User: How does a small helical binder grip a surface where greasy side chains lie among charged ones? It has to cover leucine, valine and aromatic rings while giving nearby aspartate, lysine and arginine either polar partners or access to water. My target is a TetR family transcriptional regulator from Thalassobaculum.

Target sequence: MSCSKEDGKKPTRGEIRRRALVDAAWSLVKESGIEAITLDEIIARAGGSRATIYSAFGDKNGLIKAAVGENCSAFAEQMMEMLDDCEEPAVSLTRLASNLVGHIWTPEATRIFGSFLTEGDRFPQVIDAFLQNGPDRLHRRLARYLAESPARSEAPVEDPEAAAKLFLDTLHGDWLIGSLGGRPPRDPDTPETRRWIRYVVARTLNLPIDAVPLTAPG

Starting minibinder: MDFKGLDPSKVDFDNYDEVVAFMQKAVKYINKNPKKDKAEAIKYYLIAAYSISTILFEESQKE

Predicted starting complex, target first:
């Protein structure tokens, strides 16, 4: 269990130790992917014992599941904050796309996703935690945003579920192949990427290119 | 739809609309089916997503 957002409560020794273990596991996932991590490496970083990990998480994979789930949930929440009901959807989607690629087109995210693609069948609880807390949440929130965006858009989106899926899939499609080969993706902060994002947003919203801004604040 | 209805050999992967349609079929298959066949359908889905991304990138750089 993570800290409350109100944060008036002091964490117990057990809560502090749990967080240290989860943070250490997450650091190792970012460095090495899910397949190569050992309990000894986690303990070397966070302290604790094998017995503590078994009692709190069941086994190594339970700890990795918690680390992946909690961090994917935090990332999805951060990305959902990019959507603003008070502006044109093209602006919000441009901001979301820019922030999404800025965070996932990194060596760390590439290693994580590469390990999911190559080893995921051996770690089904970890993959389920990733999907449920990350992409599935973001997809549902984006689909709801597109369905509920009011008359500020030039045209309503006909199939918000499909549009949200297409948007997210297009943004990560180039990155997916790079992660299989261990190659870094494109630089997210270039004019080339900004032009590409404009096309992705335009196709998602069925808008002419010139109706989509090249940049968005935030 | 069974897995055979998800056939990449019938898709023009230079055509954005055909690849989008194929990707949407892969998503439907993944959502409806047991885990046994899921890995191959996920592979087709990832290839389609990559192709869509690449088509749009090439188009965006021709301005």

Model: The binder lays two helices against a largely helical site. Every structure and binding outcome here comes from computation, with nothing measured. Swaps are always in the 63-residue binder, and residues numbered above 100 belong to the target.

User: What does p.Asp17Met/p.Leu56Gly/p.Ser60Arg do?

Model: Computed binding goes down sharply, so the starting design remains the running best. Originally, Leu56 rests against target Val200 and Arg203, Ser60 sits among Arg195, Trp196 and Tyr199, and Asp17 grazes Arg203. The variant cannot be placed reliably, leaving no new contacts to read. Glycine may weaken packing and the helix, and arginine may be too bulky, but their effects cannot be separated.

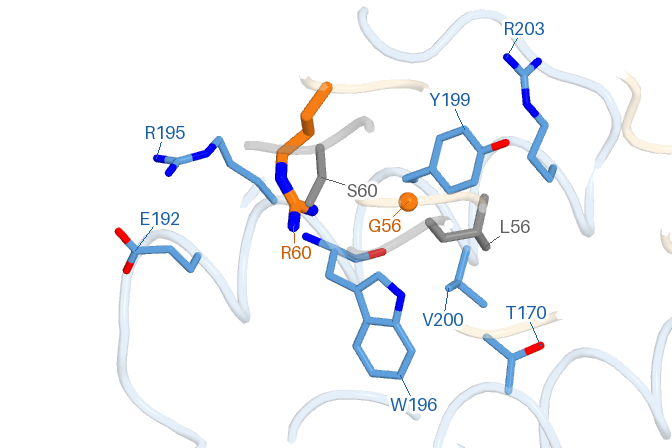
The swaps p.Leu56Gly/p.Ser60Arg near target Arg195, Trp196, Val200 and Arg203, with old side chains gray, new ones orange and target residues blue. Each close-up shows one of several predicted models, with close polar atoms joined by dashes; the text counts only contacts that most of the models share.

User: And p.Met23Tyr, in the first helix?

Model: This variant is far more likely to bind, by the model, and becomes the running best. Methionine lies against target Leu166 and Asp169. Tyrosine keeps that packing and adds hydrogen bonds to Asp169 and the backbone of Lys165 and Leu166, although binder Ser53 loses its bond to the Asp174 backbone. A ring tipped with a hydroxyl plausibly suits this partly greasy, partly polar patch.

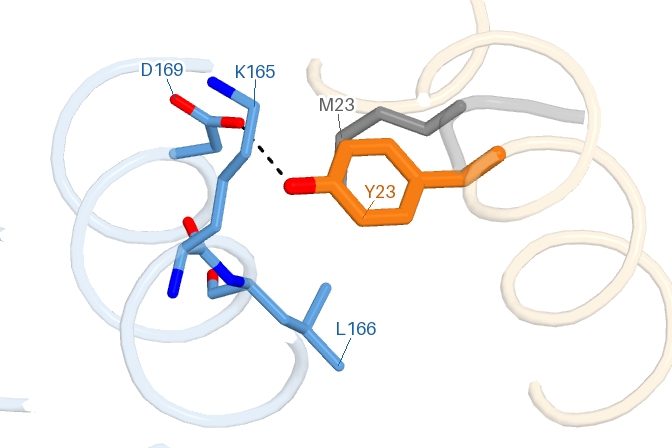
The swap p.Met23Tyr beside target Lys165, Leu166 and Asp169.

User: With Tyr23 in place, what about p.Leu46Met/p.Ser53His/p.Leu56Tyr?

Model: The combination is predicted to impair binding severely and is dropped. Met46 touches target Leu176 as leucine does, His53 gains a hydrogen bond to Arg186, and Tyr56 extends to Thr170 and Tyr199. Elsewhere, binder Val20 leaves Leu166, Ser60 leaves Arg195, and Glu59 loses its salt bridge to Arg203. The larger side chains may shift the binder out of its seat.

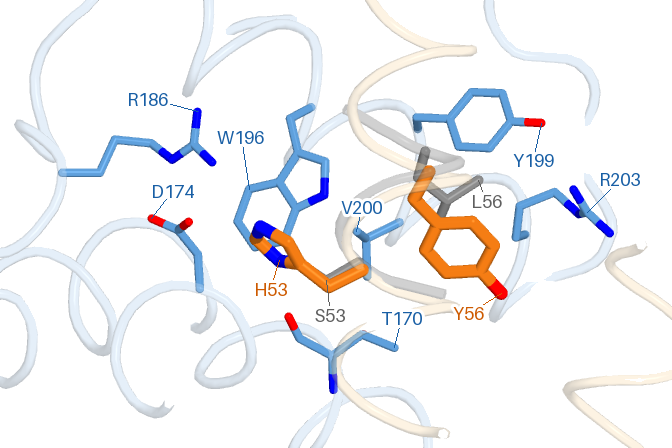
The swaps p.Ser53His/p.Leu56Tyr near target Thr170, Arg186, Tyr199 and Arg203.

User: Does p.Ile52Leu matter?

Model: Computed binding stays about level, and Ile52 remains. Leucine loosens isoleucine's contact with target Leu166 and Thr170, while binder Ala49 reaches Asp169 and Leu56 reaches Tyr199, perhaps compensating.

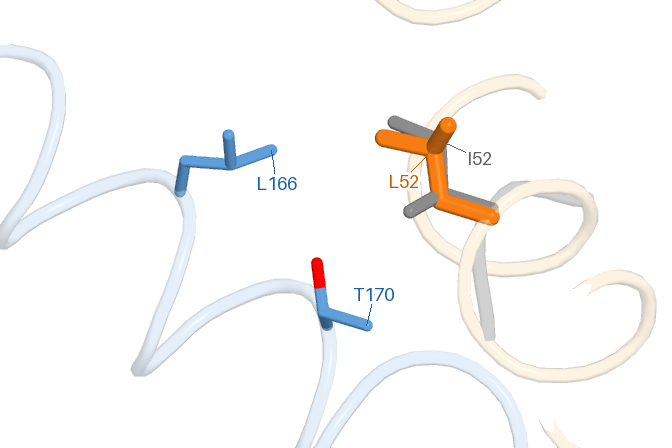
The swap p.Ile52Leu beside target Leu166 and Thr170.

User: What happens with p.Glu59Leu?

Model: Predicted binding hardly moves, so the swap is not kept. Leucine gives up the salt bridge to target Arg203 but still leans on Tyr199. That suggests the charge pair contributes little, as is common where water competes.

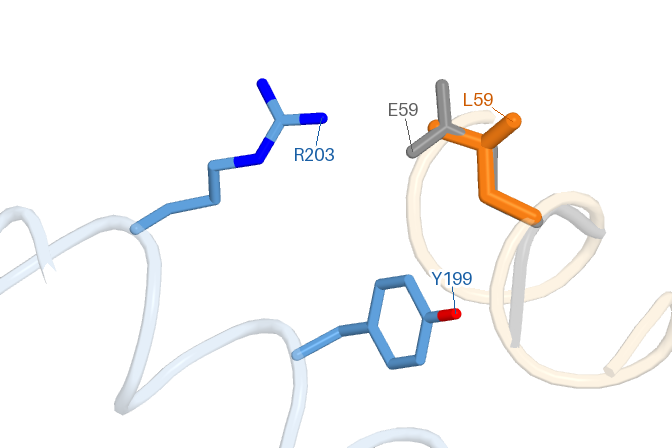
The swap p.Glu59Leu beside target Tyr199 and Arg203.

User: And p.Phe57Tyr?

Model: The variant is about as likely to bind, by the model, and Phe57 stays. Either ring lies against target Arg186, Glu192 and Trp196, and the added hydroxyl finds no steady partner.

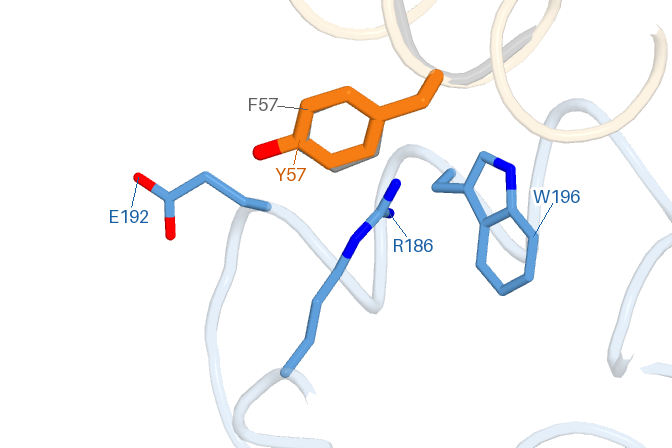
The swap p.Phe57Tyr among target Arg186, Glu192 and Trp196.

User: How does p.Val20Ala fare?

Model: Computed binding goes down, so valine is retained. Its branched side chain meets target Leu166, which alanine scarcely reaches. The lost hydrophobic contact probably outweighs a new one between binder Ala49 and Asp169.

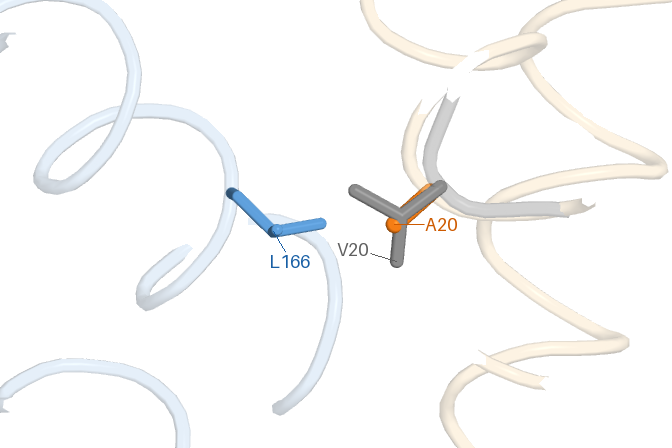
The swap p.Val20Ala beside target Leu166.

User: What about p.Ser60Asn?

Model: This swap makes the design far less likely to bind, by the model, and is discarded. Serine nestles among target Arg195, Trp196 and Tyr199, whereas asparagine touches only Tyr199. Binder Glu59 also slips off Tyr199, though Ser53 regains its bond to the Asp174 backbone. The space seems too tight for an amide.

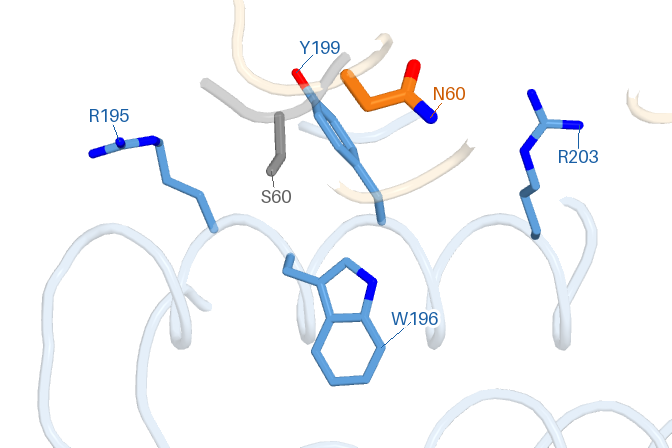
The swap p.Ser60Asn near target Arg195, Trp196 and Tyr199.

User: And p.Tyr45Asn/p.Leu56Ala/p.Phe57Leu?

Model: Computed binding falls steeply, and the running best stands. Tyr45 hydrogen-bonds to target Lys165 and Asp169, which Asn45 only brushes. Ala56 trades Val200 and Arg203 for Tyr199, and Leu57 loses Arg186. Shrinking all three side chains probably costs more than the contacts gained elsewhere repay, but no single swap can be blamed.

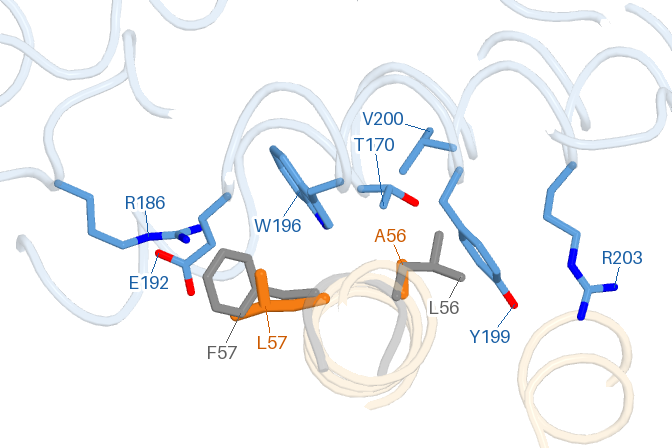
The swaps p.Leu56Ala/p.Phe57Leu near target Arg186, Trp196, Val200 and Arg203.

User: What does p.Glu59Gln do?

Model: It leaves predicted binding essentially unchanged, and Glu59 stays. Like leucine, neutral glutamine keeps the contact with target Tyr199 without the salt bridge to Arg203.

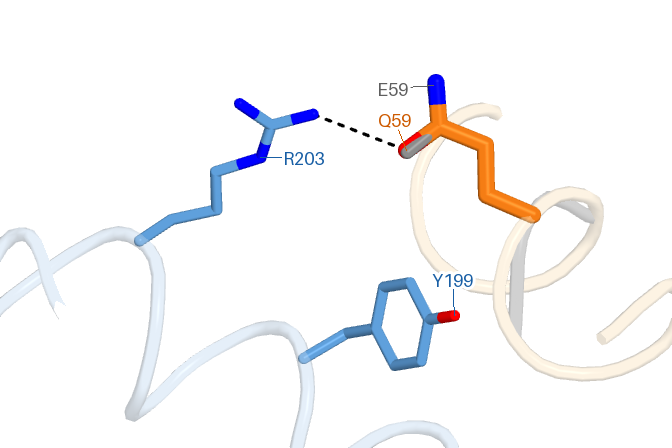
The swap p.Glu59Gln beside target Tyr199 and Arg203.

User: How about p.Leu46Arg/p.Ala49Gln/p.Phe57Trp?

Model: Together they are predicted to improve binding, and all three enter the running best. Where alanine hardly reaches target Asp169 and Gly173, Gln49 rests on both and hydrogen-bonds to the Asp169 backbone. Trp57 keeps phenylalanine's partners and adds Thr193, while Arg46 largely withdraws from Leu176. Binder Ser53 recovers its bond to the Asp174 backbone, as Tyr23 loses its bond to the Leu166 backbone and Glu63 its bond to Tyr199. Fuller coverage at 49 and 57 may explain the gain, though neither swap is isolated.

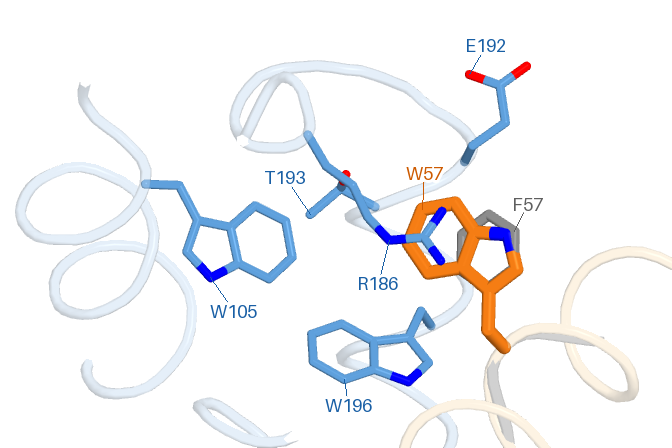
The swap p.Phe57Trp among target Arg186, Glu192, Thr193 and Trp196.

User: From there, what does p.Ile52Val/p.Ser60Ala/p.Glu63Asp give?

Model: Computed binding holds steady, and none is carried forward. Val52 keeps target Thr170 but loses Leu166, Ala60 retains serine's neighbours, and Asp63 hydrogen-bonds to Tyr199 where glutamate has no lasting contact. Small gains and losses may cancel.

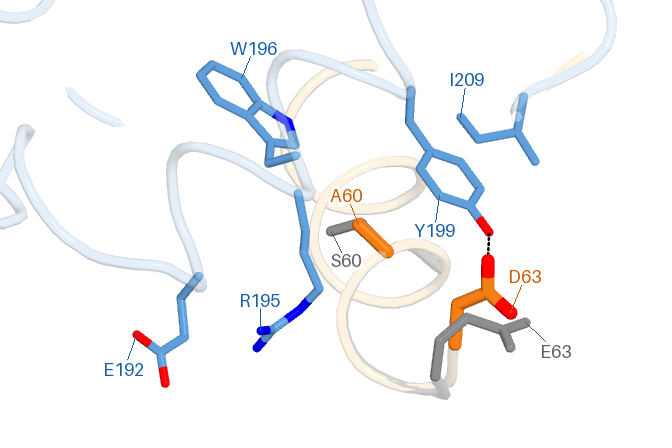
The swaps p.Ser60Ala/p.Glu63Asp near target Arg195, Trp196 and Tyr199.

User: And p.Ser60Ala alone?

Model: The model finds it about equally likely to bind, so Ser60 stays. Alanine fits against the same target Arg195, Trp196 and Tyr199, and binder Glu63 regains Tyr199. Set beside asparagine, this suggests that small size matters here more than the hydroxyl.

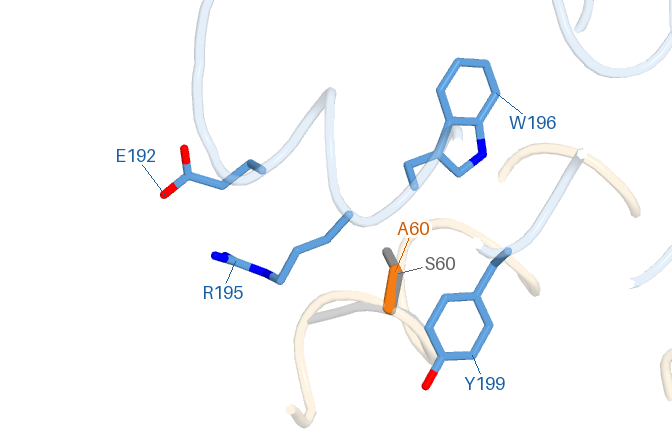
The swap p.Ser60Ala among target Arg195, Trp196 and Tyr199.

User: What of p.Gln24Asn/p.Ile52Val/p.Glu58Lys?

Model: No real change in binding is predicted, and the running best is unaltered. Either amide at 24 only skims target Ala162, and neither charge at 58 finds a steady partner. Val52 here keeps both Leu166 and Thr170, while binder Thr54 loses touch with Asp174.

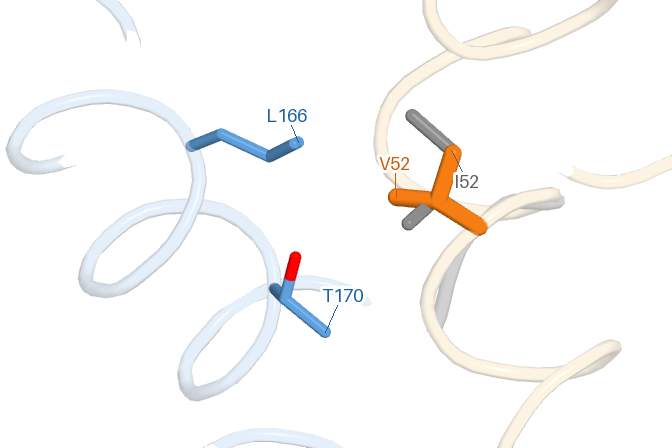
The swap p.Ile52Val beside target Leu166 and Thr170.

User: How does p.Tyr16Gln fare?

Model: Computed binding drops a long way, so Tyr16 stays. Tyrosine lies against target Arg203, and glutamine keeps that contact and even adds a hydrogen bond. However, binder Val20 moves from Leu166 to Arg203, and Glu59 loses its salt bridge. The broad ring may position the first helix in a way that a flexible amide cannot.

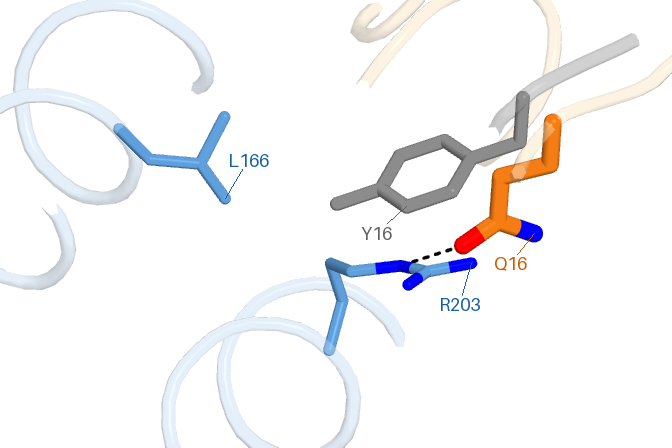
The swap p.Tyr16Gln with target Leu166 and Arg203.

User: And p.Glu59Ala?

Model: Predicted binding is much the same, and the swap is not adopted. Even alanine touches target Tyr199, and losing the salt bridge to Arg203 again carries no evident cost.

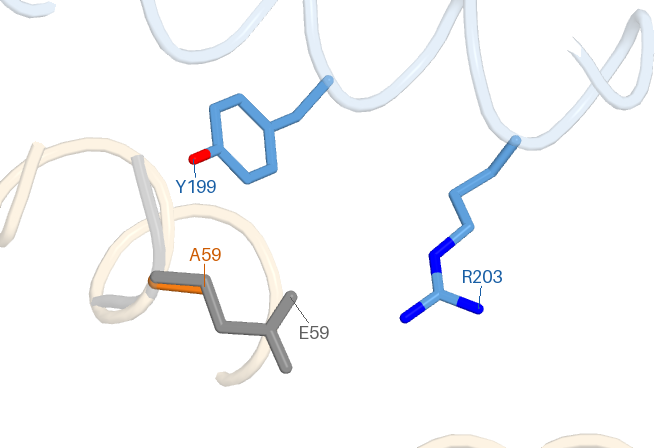
The swap p.Glu59Ala beside target Tyr199 and Arg203.

User: Which design comes out best overall?

Model: It is p.Met23Tyr/p.Leu46Arg/p.Ala49Gln/p.Phe57Trp, which has a confidently predicted interface and is far more likely to bind than the start, by the model.

Final sequence: MDFKGLDPSKVDFDNYDEVVAFYQKAVKYINKNPKKDKAEAIKYYRIAQYSISTILWEESQKE

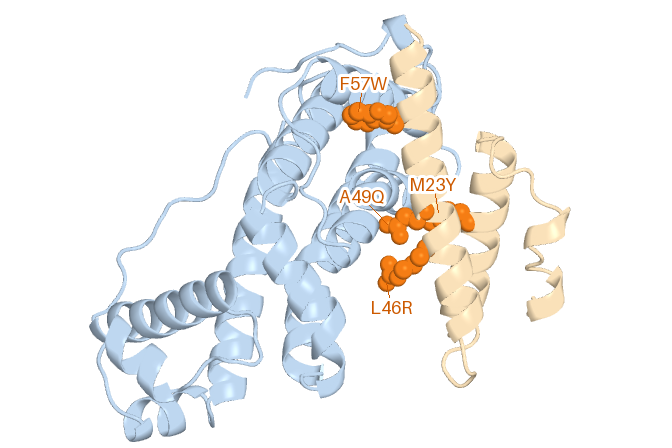
The whole final complex, with the target pale blue, the binder pale orange and side chains that differ from the start as orange spheres.

User: So what does this target want from a binder?

Model: On the binder's first helix, the predictions favor tyrosine at 16 against target Arg203, a hydrophobic side chain at 20 large enough to reach Leu166, and tyrosine at 23 spanning Leu166 and Asp169. Single swaps support each choice.

On the second helix, they favor a small residue at 60, serine or alanine, and accept different aromatic rings at 57 against target Trp196. Tyr45 and Gln49 supply hydrogen bonds around Asp169, compact Ser53 bonds to the target backbone, and Leu56 covers Val200. The case for these four, and for tryptophan at 57, rests on combined swaps.

Binder position 52 tolerates similar aliphatic residues, and 59 needs no charge. The predictions argue against enlarging 60, trimming 20 or replacing the ring at 16 with an amide, and more tentatively against crowding 53 and 56 or shortening 45 and 56. A new hydrogen bond appears useful only when the surrounding packing survives.